The site on this bacterial DUF6958 family protein posed a mixed chemical problem: aromatic and aliphatic side chains lay among lysines and hydroxyl groups, so a partner had to cover nonpolar surface without stranding polar groups. The starting binder was a 72-residue helical miniprotein. All structures and outcomes below were predicted by a model, and none was measured.

Target sequence: MKHETVKVQCSTPTPGKKPTRILKWKYESISAAIIKILSARANSGVRFSELSGLVENLIGDEVMKELGSASWYTTTVKLDLEAKGIVQRVPGSSPQVIKLSDKASRGPQRAI

Starting binder: MEEEEVDEETQSKIFEAMERFARRVIAEVEGEGSRETREAIRAAFERFVDEYFRRFGGDPEEIKEYFLDLLD

The predicted pose of the binder on its target:
């Protein structure tokens, strides 16, 4: 059952930008989907523009019914994951290709 | 001045409308438009994206990359 009032703050990788707030259950659903998708793609990654379609396929119709559209949520959560160092841009990619960060894709480097 | 917070549903709808617009511009401009017209429309769209996400939350530089890829 979703938590109607609990929100989380999503930042972006660029300092000084205005953050966005979304419902926690939506953040958790989208971030888990992004991480799962990128884990399956390893170092090849996913184009930024294609990510939301893959997220939609993964999270299924029940969650999509509650979201309406995944593209803004996926973009918002991706920016937050990038700010946290969990995902990164594939160096030199244009158009932008996203992958798990080198630390995240290898798992924790240390327990801390 | 009131704090600017657009609710999630409205933000998602606006983003979807931007995507629809970008895809429509691709269909219209690539079929007939001159390079000059395409560049002008793209620049106007980039300014809108920049202003919107600066004001209402987000990272306009990252989001412009998202939309420019859609335009390809």
């Amino acid at each position: 059952m979703k938590h109607e009032t609990v929100k989380v703050q999503c930042s972006t990788p660029t300092p000084g930008k205005k953050p966005t707030r979304i419902l926690k259950w939506k953040y958790e659903s989208i971030s888990a989907a992004i991480i799962k998708i990128l884990s399956a793609r390893a170092n090849s990654g996913v184009r930024f523009s294609e990510l939301s379609g893959l997220v939609e396929n993964l999270i299924g119709d029940e969650v999509m019914k509650e979201l309406g559209s995944a593209s803004w949520y996926t973009t918002t959560v991706k920016l937050d994951l990038e700010a946290k160092g969990i995902v990164q841009r594939v160096p030199g990619s244009s158009p932008q290709v996203i992958k798990l960060s080198d630390k995240a894709s290898r798992g924790p480097q240390r327990a801390i | 001045m009131e704090e600017e917070e657009v609710d999630e549903e409205t933000q998602s709808k606006i983003f979807e409308a931007m995507e629809r617009f970008a895809r429509r511009v691709i269909a219209e401009v690539e079929g007939e438009g001159s390079r000059e017209t395409r560049e002008a429309i793209r620049a106007a769209f980039e300014r809108f994206v920049d202003e919107y996400f600066r004001r209402f939350g987000g990272d306009p530089e990252e989001i412009k990359e998202y939309f420019l890829d859609l335009l390809d």

Each design was compared with the parent sequence, the best obtained up to that point. Substituted residues belong to the binder, and the residues they contacted belong to the target.

## Design 1: E4D+Q11N+D59N

Loop residue Glu4 had no steady contact, Gln11 in helix 1 packed against Trp72, and loop residue Asp59 hydrogen-bonded to Thr12 and Thr14. Together, the substitutions appeared strongly unfavorable to predicted binding. No reliable pose emerged, possibly because this arrangement relied on the carboxylate of Asp59.

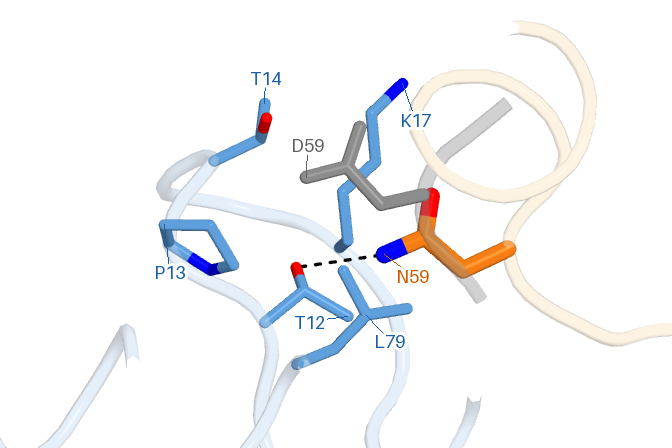
D59N near target Thr12 and Thr14, with the old side chain gray, the new one orange and target residues blue. Each close-up shows one of several predicted models, with close polar atoms joined by dashes; the discussion ignores those that don't recur across predictions.

## Design 2: R55Q+E62Y+Y66E

Arg55 in helix 2 made a backbone hydrogen bond to Lys18. In helix 3, Glu62 paired with Lys78, and Tyr66 lay against Phe48 and Ser49. The predicted outcome was a large loss of affinity. Tyr62 took over that packing, Glu66 only grazed Ser49, and bonds to Lys18 and Thr12 disappeared. Relocating the ring apparently did not compensate for the lost polar contacts.

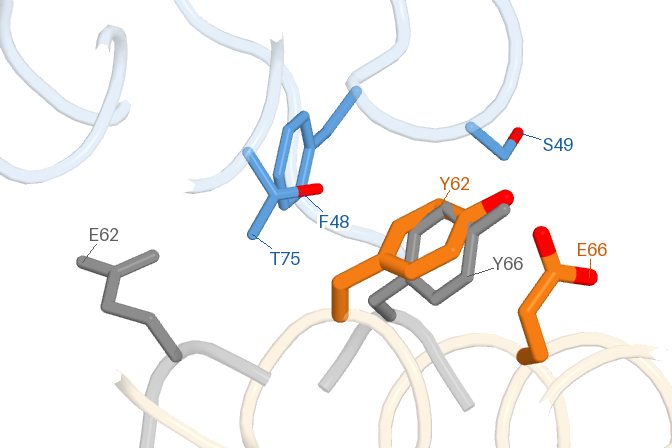
E62Y+Y66E near target Phe48 and Ser49, with the old binder overlaid on the new pose.

## Design 3: S12H+D59Y+Y66T

Ser12 in helix 1 touched Trp72, Asp59 bonded to Thr12 and Thr14, and Tyr66 covered Phe48. The change severely hurt predicted binding. The model could not place the binder confidently; crowding at 12 or 59, or losing the ring at 66, could have been responsible.

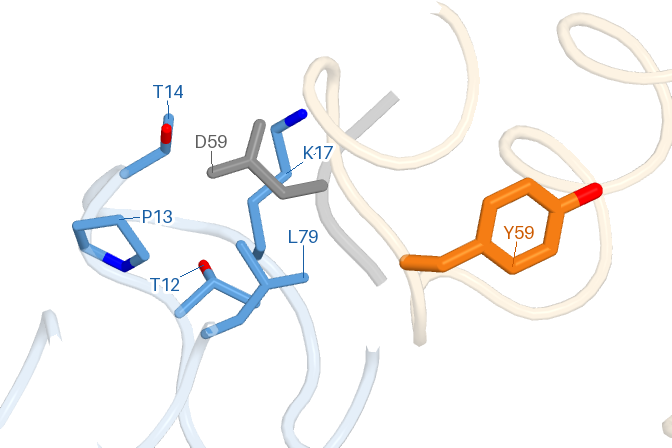
D59Y near target Thr12, Thr14 and Leu79.

## Design 4: E8Q+E19L+E65Y

In helix 1, Glu8 paired with Lys26 and hydrogen-bonded to Tyr73 and the Leu23 backbone, while Glu19 bonded to Ser71. Glu65 in helix 3 paired with Arg89. The variant was expected to lose much of its affinity. No dependable pose remained, plausibly because these acids had complemented the target's cations and hydrogen-bond donors.

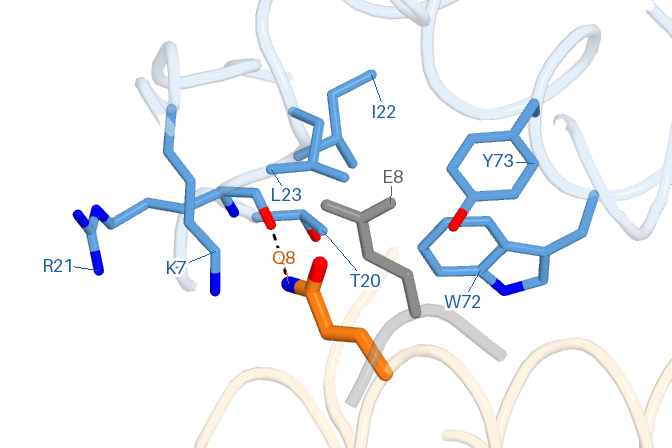
E8Q near target Leu23, Trp72 and Tyr73.

## Design 5: E4D+Q11N+D72Q

Gln11 packed against Trp72, whereas Glu4 and the binder's terminal Asp72 had no steady partners. This variant gained predicted affinity and became the parent sequence. Asn11 kept its packing, Asp4 brushed Lys18 and Gln72 brushed Pro95, contacts too slight to explain the gain. The comparison implicated D59N in design 1, although D72Q also differed.

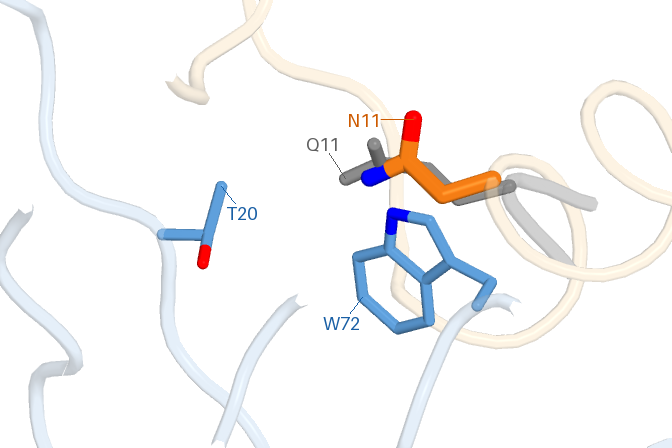
Q11N near target Thr20 and Trp72.

## Design 6: D4L+E9R+E65A

Asp4 and helix 1 residue Glu9 grazed Lys18 and Tyr73, respectively; Glu65 engaged Arg89 and Gln96. The combination seemed unfavorable to modelled binding. Leu4 made a backbone bond to Lys18 and Arg9 still grazed Tyr73, but Ala65 had no steady partner and binder Glu62 lost Lys78. The missing salt bridges probably outweighed the additions.

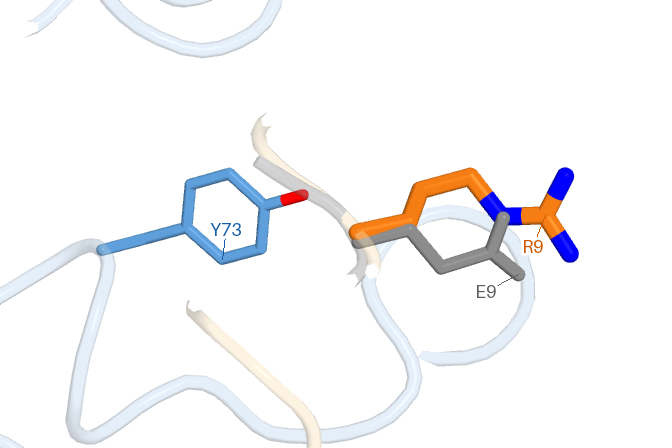
E9R beside target Tyr73.

## Design 7: E62I+E65R+L70I

Along helix 3, Glu62 paired with Lys78 and Arg89, Glu65 paired with Arg89, and Leu70 skimmed Ser49. A large loss of affinity was predicted. The binder shifted, placing Ile62 against Trp72, Thr75 and Thr76, Arg65 against Thr14 and Leu79, and Ile70 against Ser49. Removing both acids and adding a cation probably suited this basic patch poorly.

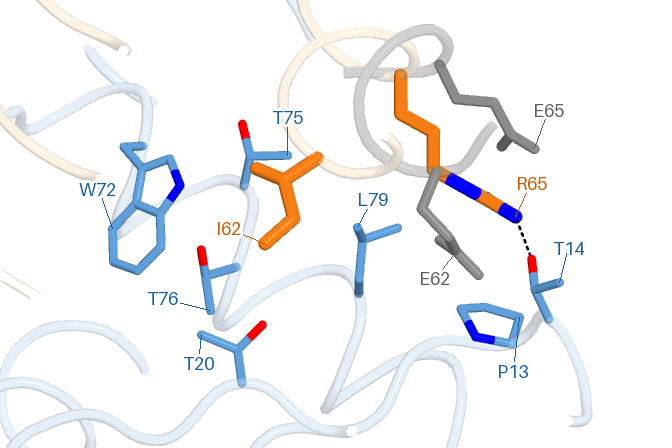
E62I+E65R near target Thr14, Thr75 and Leu79, with the old binder overlaid on the new pose.

## Design 8: E16A+E62V+E65D

Glu16 in helix 1 grazed Ser69. Glu62 and Glu65 formed their salt bridges, with Glu62 also near the like-charged Glu82. The change helped predicted binding and was carried forward. In a shifted pose, Val62 packed against Thr75 and Leu79, Asp65 took over Lys78 while contacting Phe48, Leu79 and Gln96, and Ala16 remained peripheral. Unlike design 7, this combined nonpolar packing with a retained acid, a likely advantage.

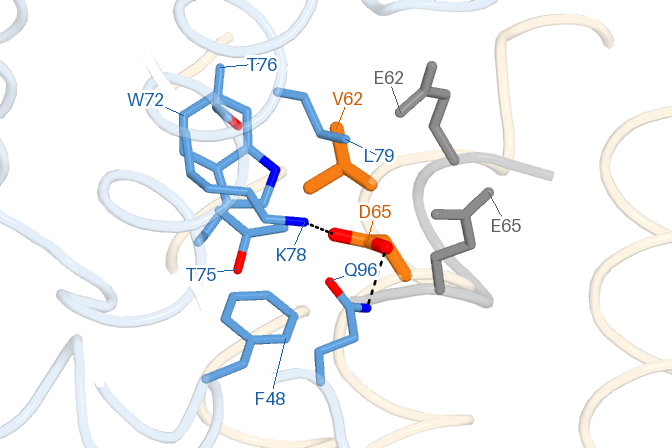
E62V+E65D near target Thr75, Lys78 and Leu79, with the old binder overlaid on the new pose.

## Design 9: M18K+E28A+I63F

Met18 and Glu28 in helix 1 and Ile63 in helix 3 all lacked steady target contacts. The variant was expected to lose affinity sharply. The replacements also lacked contacts, so the interface offered no explanation; Lys18 in the binder might have disturbed its own packing.

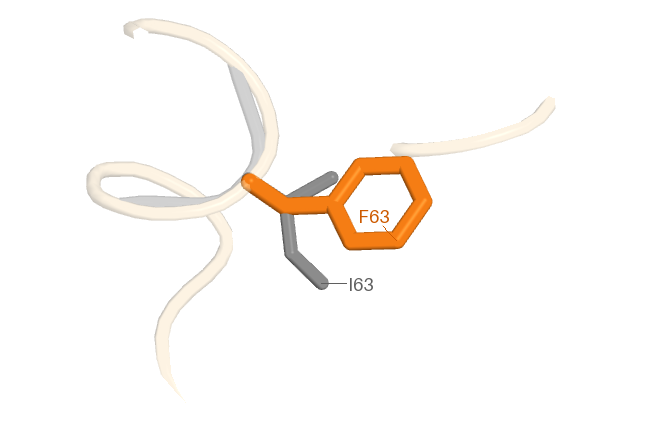
I63F, with no target residue close enough to be drawn.

## Design 10: S12A+D59N+I63F

Ser12 bonded to the Gly68 and Ser69 backbone, Asp59 now paired with Lys17, and Ile63 had no steady partner. The variant gained computed affinity and became the parent sequence. Ala12 rested against Gly68, Asn59 bonded to Thr12, and Phe63 reached Trp72, perhaps adding useful aromatic packing. D59N and I63F had each appeared in weaker designs, so their effects probably depended on pose and accompanying substitutions.

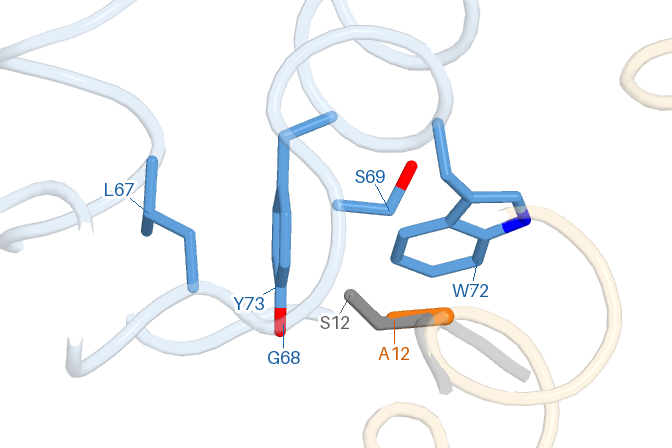
S12A near target Gly68, Ser69 and Trp72.

## Design 11: D4L+E8I+D69L

Asp4 had no steady contact, Glu8 held Leu23, Lys26 and Tyr73, and Asp69 in helix 3 bonded to the Gln96 backbone. These substitutions appeared highly unfavorable to predicted binding. No credible pose resulted, presumably because aliphatic side chains could not replace the polar bonds at 8 and 69.

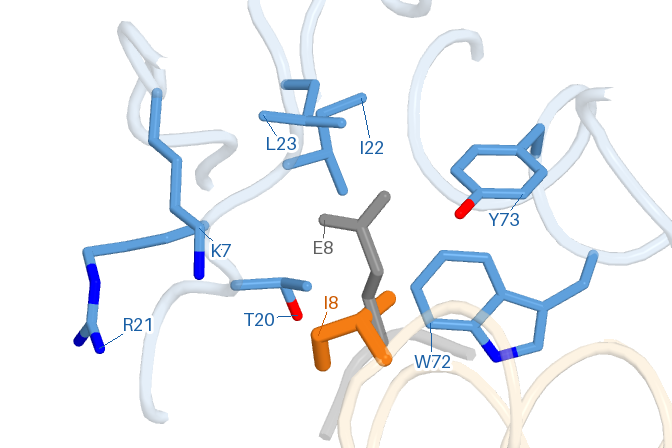
E8I near target Ile22, Leu23 and Tyr73.

## Design 12: E5M+E61A+D65S

Loop residue Glu5 grazed Lys18, Glu61 in helix 3 bonded to Thr12 and Thr14, and Asp65 paired with Lys78 near Glu82. Essentially no change in affinity was predicted, and the parent sequence was kept. Met5 made no steady contact, while Ala61 and Ser65 retained only packing, against Thr12 and Leu79 respectively. Relief of repulsion from Glu82 may have offset the lost bonds.

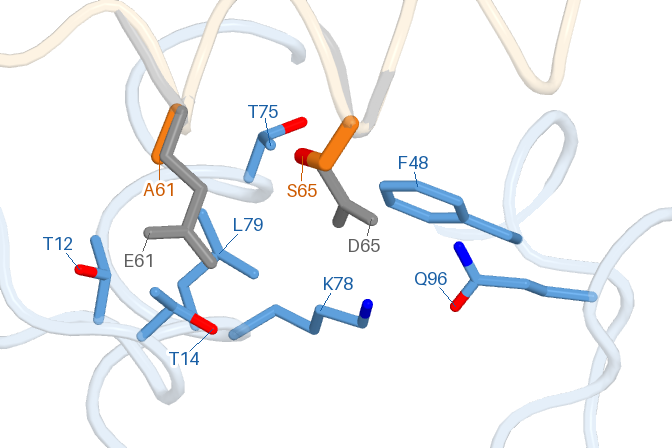
D65S+E61A near target Thr12, Lys78 and Leu79.

## Design 13: F15N+E61R+Y66M

Phe15 in helix 1 packed against Ser71 and Trp72, Glu61 bonded to Thr12 and Thr14, and Tyr66 contacted Phe48, Ser71 and Thr75. The change greatly hurt modelled binding. The pose became uncertain, plausibly through loss of the aromatic rings, although the charge reversal could have contributed.

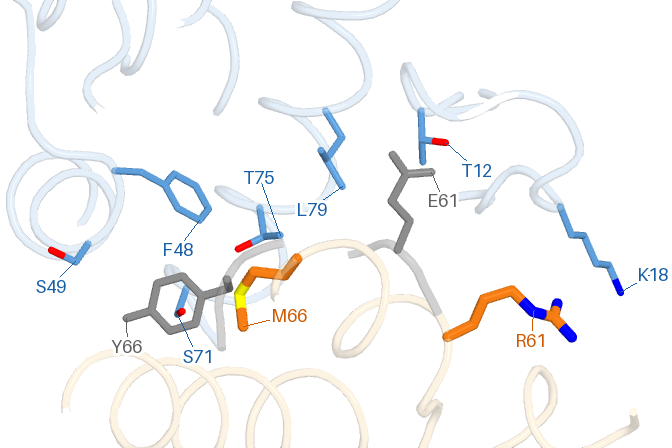
Y66M+E61R near target Thr12, Phe48 and Thr75.

## Design 14: A16N+V62Y+Y66W

Ala16 skimmed Gly68 and Ser69, Val62 packed against Thr75, Thr76 and Leu79, and Tyr66 lay against Phe48, Ser71 and Thr75. The variant was expected to lose affinity. Asn16 bonded to Ser69, Tyr62 reached Cys10 and Thr20, and Trp66 packed against Phe48 and Ser49, but binder Glu8 lost Lys26. The larger rings may have compromised the overall fit.

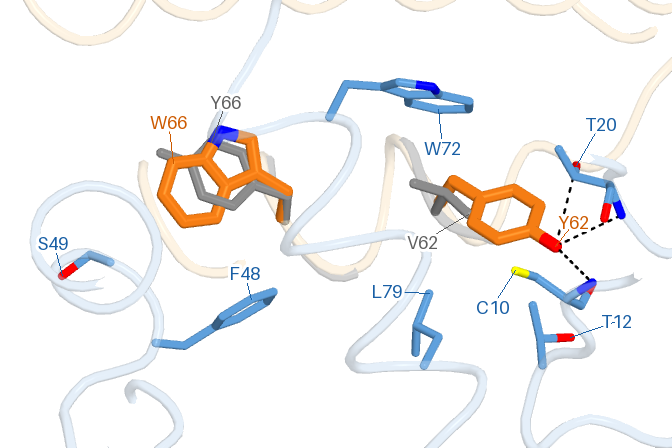
V62Y+Y66W near target Cys10, Thr20 and Phe48.

## Design 15: E3Y+F15A+D65W

Loop residue Glu3 grazed Lys18, Phe15 covered Ser71 and Trp72, and Asp65 paired with Lys78. The variant lost much of its predicted affinity. No reliable complex was obtained; alanine may have left Trp72 underpacked, and tryptophan may have crowded position 65.

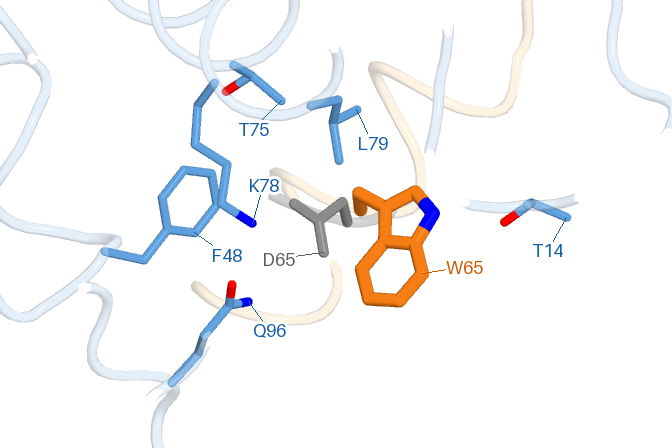
D65W near target Phe48, Lys78 and Leu79.

## Design 16: E3N+F15Y+E61P

Glu3 brushed Lys18, Phe15 packed against Ser71 and Trp72, and Glu61 bonded to Thr12 and Thr14. The combination seemed strongly unfavorable to computed binding. Asn3 had no steady partner, Tyr15 added a bond to Thr75, and Pro61 kept only Thr12 packing. Since Ala61 had lost the same bonds in a neutral design, proline's backbone constraint or the added hydroxyl was the likelier cause.

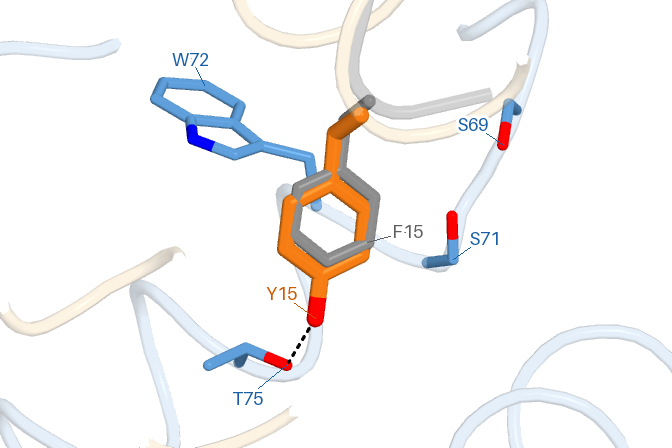
F15Y near target Ser71, Trp72 and Thr75.

## Design 17: E5K+E19M+R23Y

Glu5 grazed Lys18, while in helix 1 Glu19 bonded to Ser71 and Arg23 to the Ser49 backbone. The prediction was a steep loss of affinity. The binder had no well-defined placement, possibly because those hydrogen bonds had steadied helix 1.

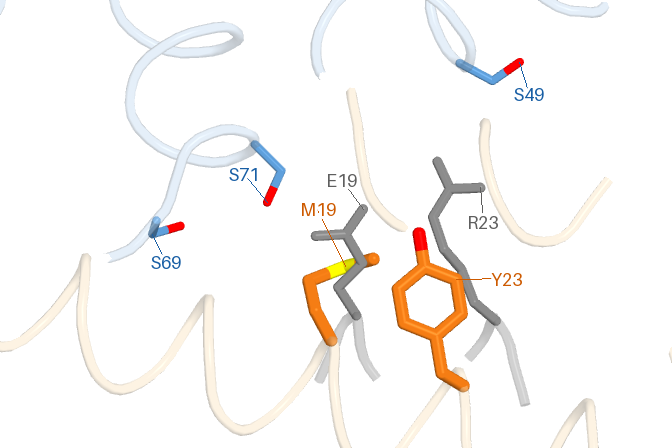
E19M+R23Y near target Ser49 and Ser71.

## Design 18: E3L+E8Y+E19M

Glu3 skimmed Lys18, Glu8 held Leu23, Lys26 and Tyr73, and Glu19 bonded to Ser71. The change hurt predicted binding severely. As in design 4, no trustworthy pose survived replacement of both helix 1 acids, suggesting that at least one mattered.

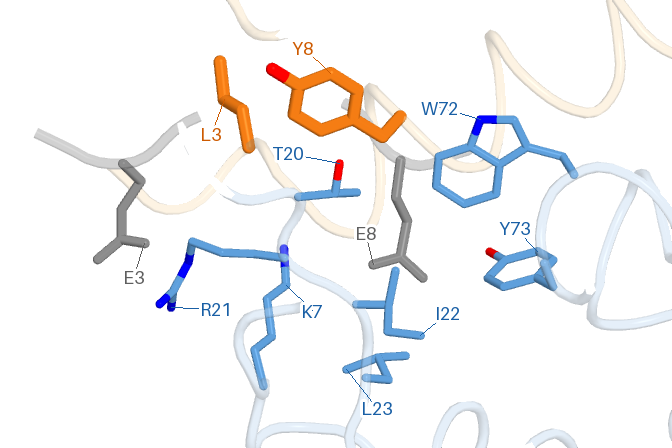
E8Y+E3L near target Leu23 and Tyr73, with the variant overlaid on the earlier pose.

## Design 19: E5Q+E8K+V62M

Glu5 brushed Lys18, Glu8 made its polar contacts around Lys26, and Val62 packed against Thr75, Thr76 and Leu79. The variant was expected to lose affinity. Gln5 grazed Leu23 and Lys26, Met62 preserved valine's contacts, and Lys8 merely packed against Arg21. Losing the Glu8 network was the likeliest cause.

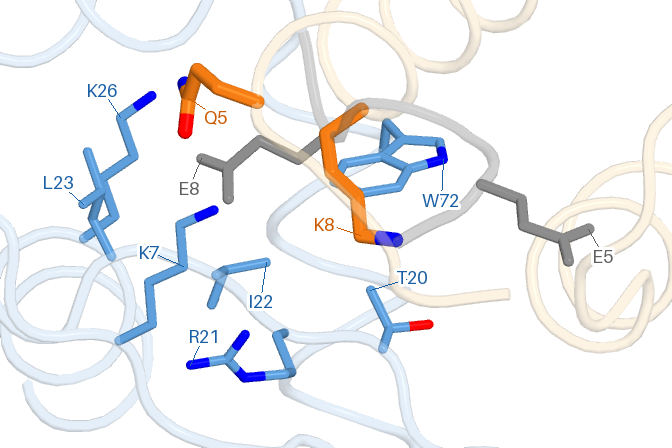
E8K+E5Q near target Arg21, Leu23 and Lys26.

## What the predictions favored

Design 10, which also carried the substitutions of designs 5 and 8, was the best overall, with a confidently modelled interface and predicted binding far better than at the start.

Final binder: MEEDEVDEETNAKIFAAMERFARRVIAEVEGEGSRETREAIRAAFERFVDEYFRRFGGNPEVFKDYFLDLLQ

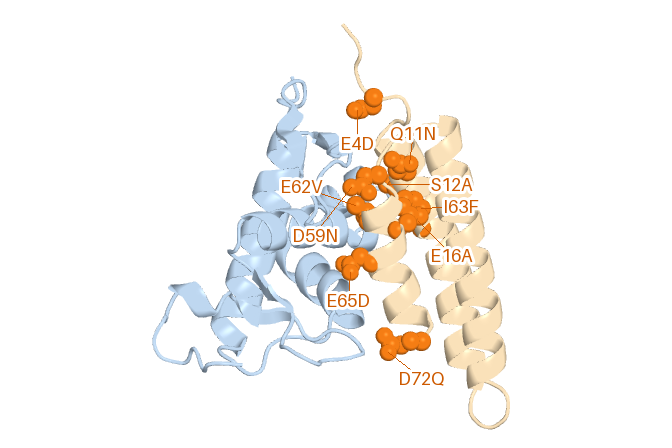
The final complex, with the target pale blue, the binder pale orange and side chains that differ from the start as orange spheres.

The predictions favored an interface carried by helices 1 and 3. Binder Glu8 complemented target Leu23, Lys26 and Tyr73, and every design replacing it fared worse. Phe15 and Phe63 against target Trp72, Tyr66 against Phe48, and compact Val62 against Thr75 and Leu79 supplied the packing, with small Ala12 facing Gly68. Polar binder residues Glu19, Arg23, Asn59 and Asp69 bonded to target Ser71, Ser49, Thr12 and Gln96, respectively. Asp65 suited target Lys78, although Ser65 and Ala61 were tolerated together.

The predictions disfavored designs that replaced Phe15 or Tyr66, put nonpolar residues at 19 or 69, enlarged position 62, placed bulky or basic residues at 65, or introduced proline at 61. Because substitutions were always made in groups, these preferences remained inferences about individual positions.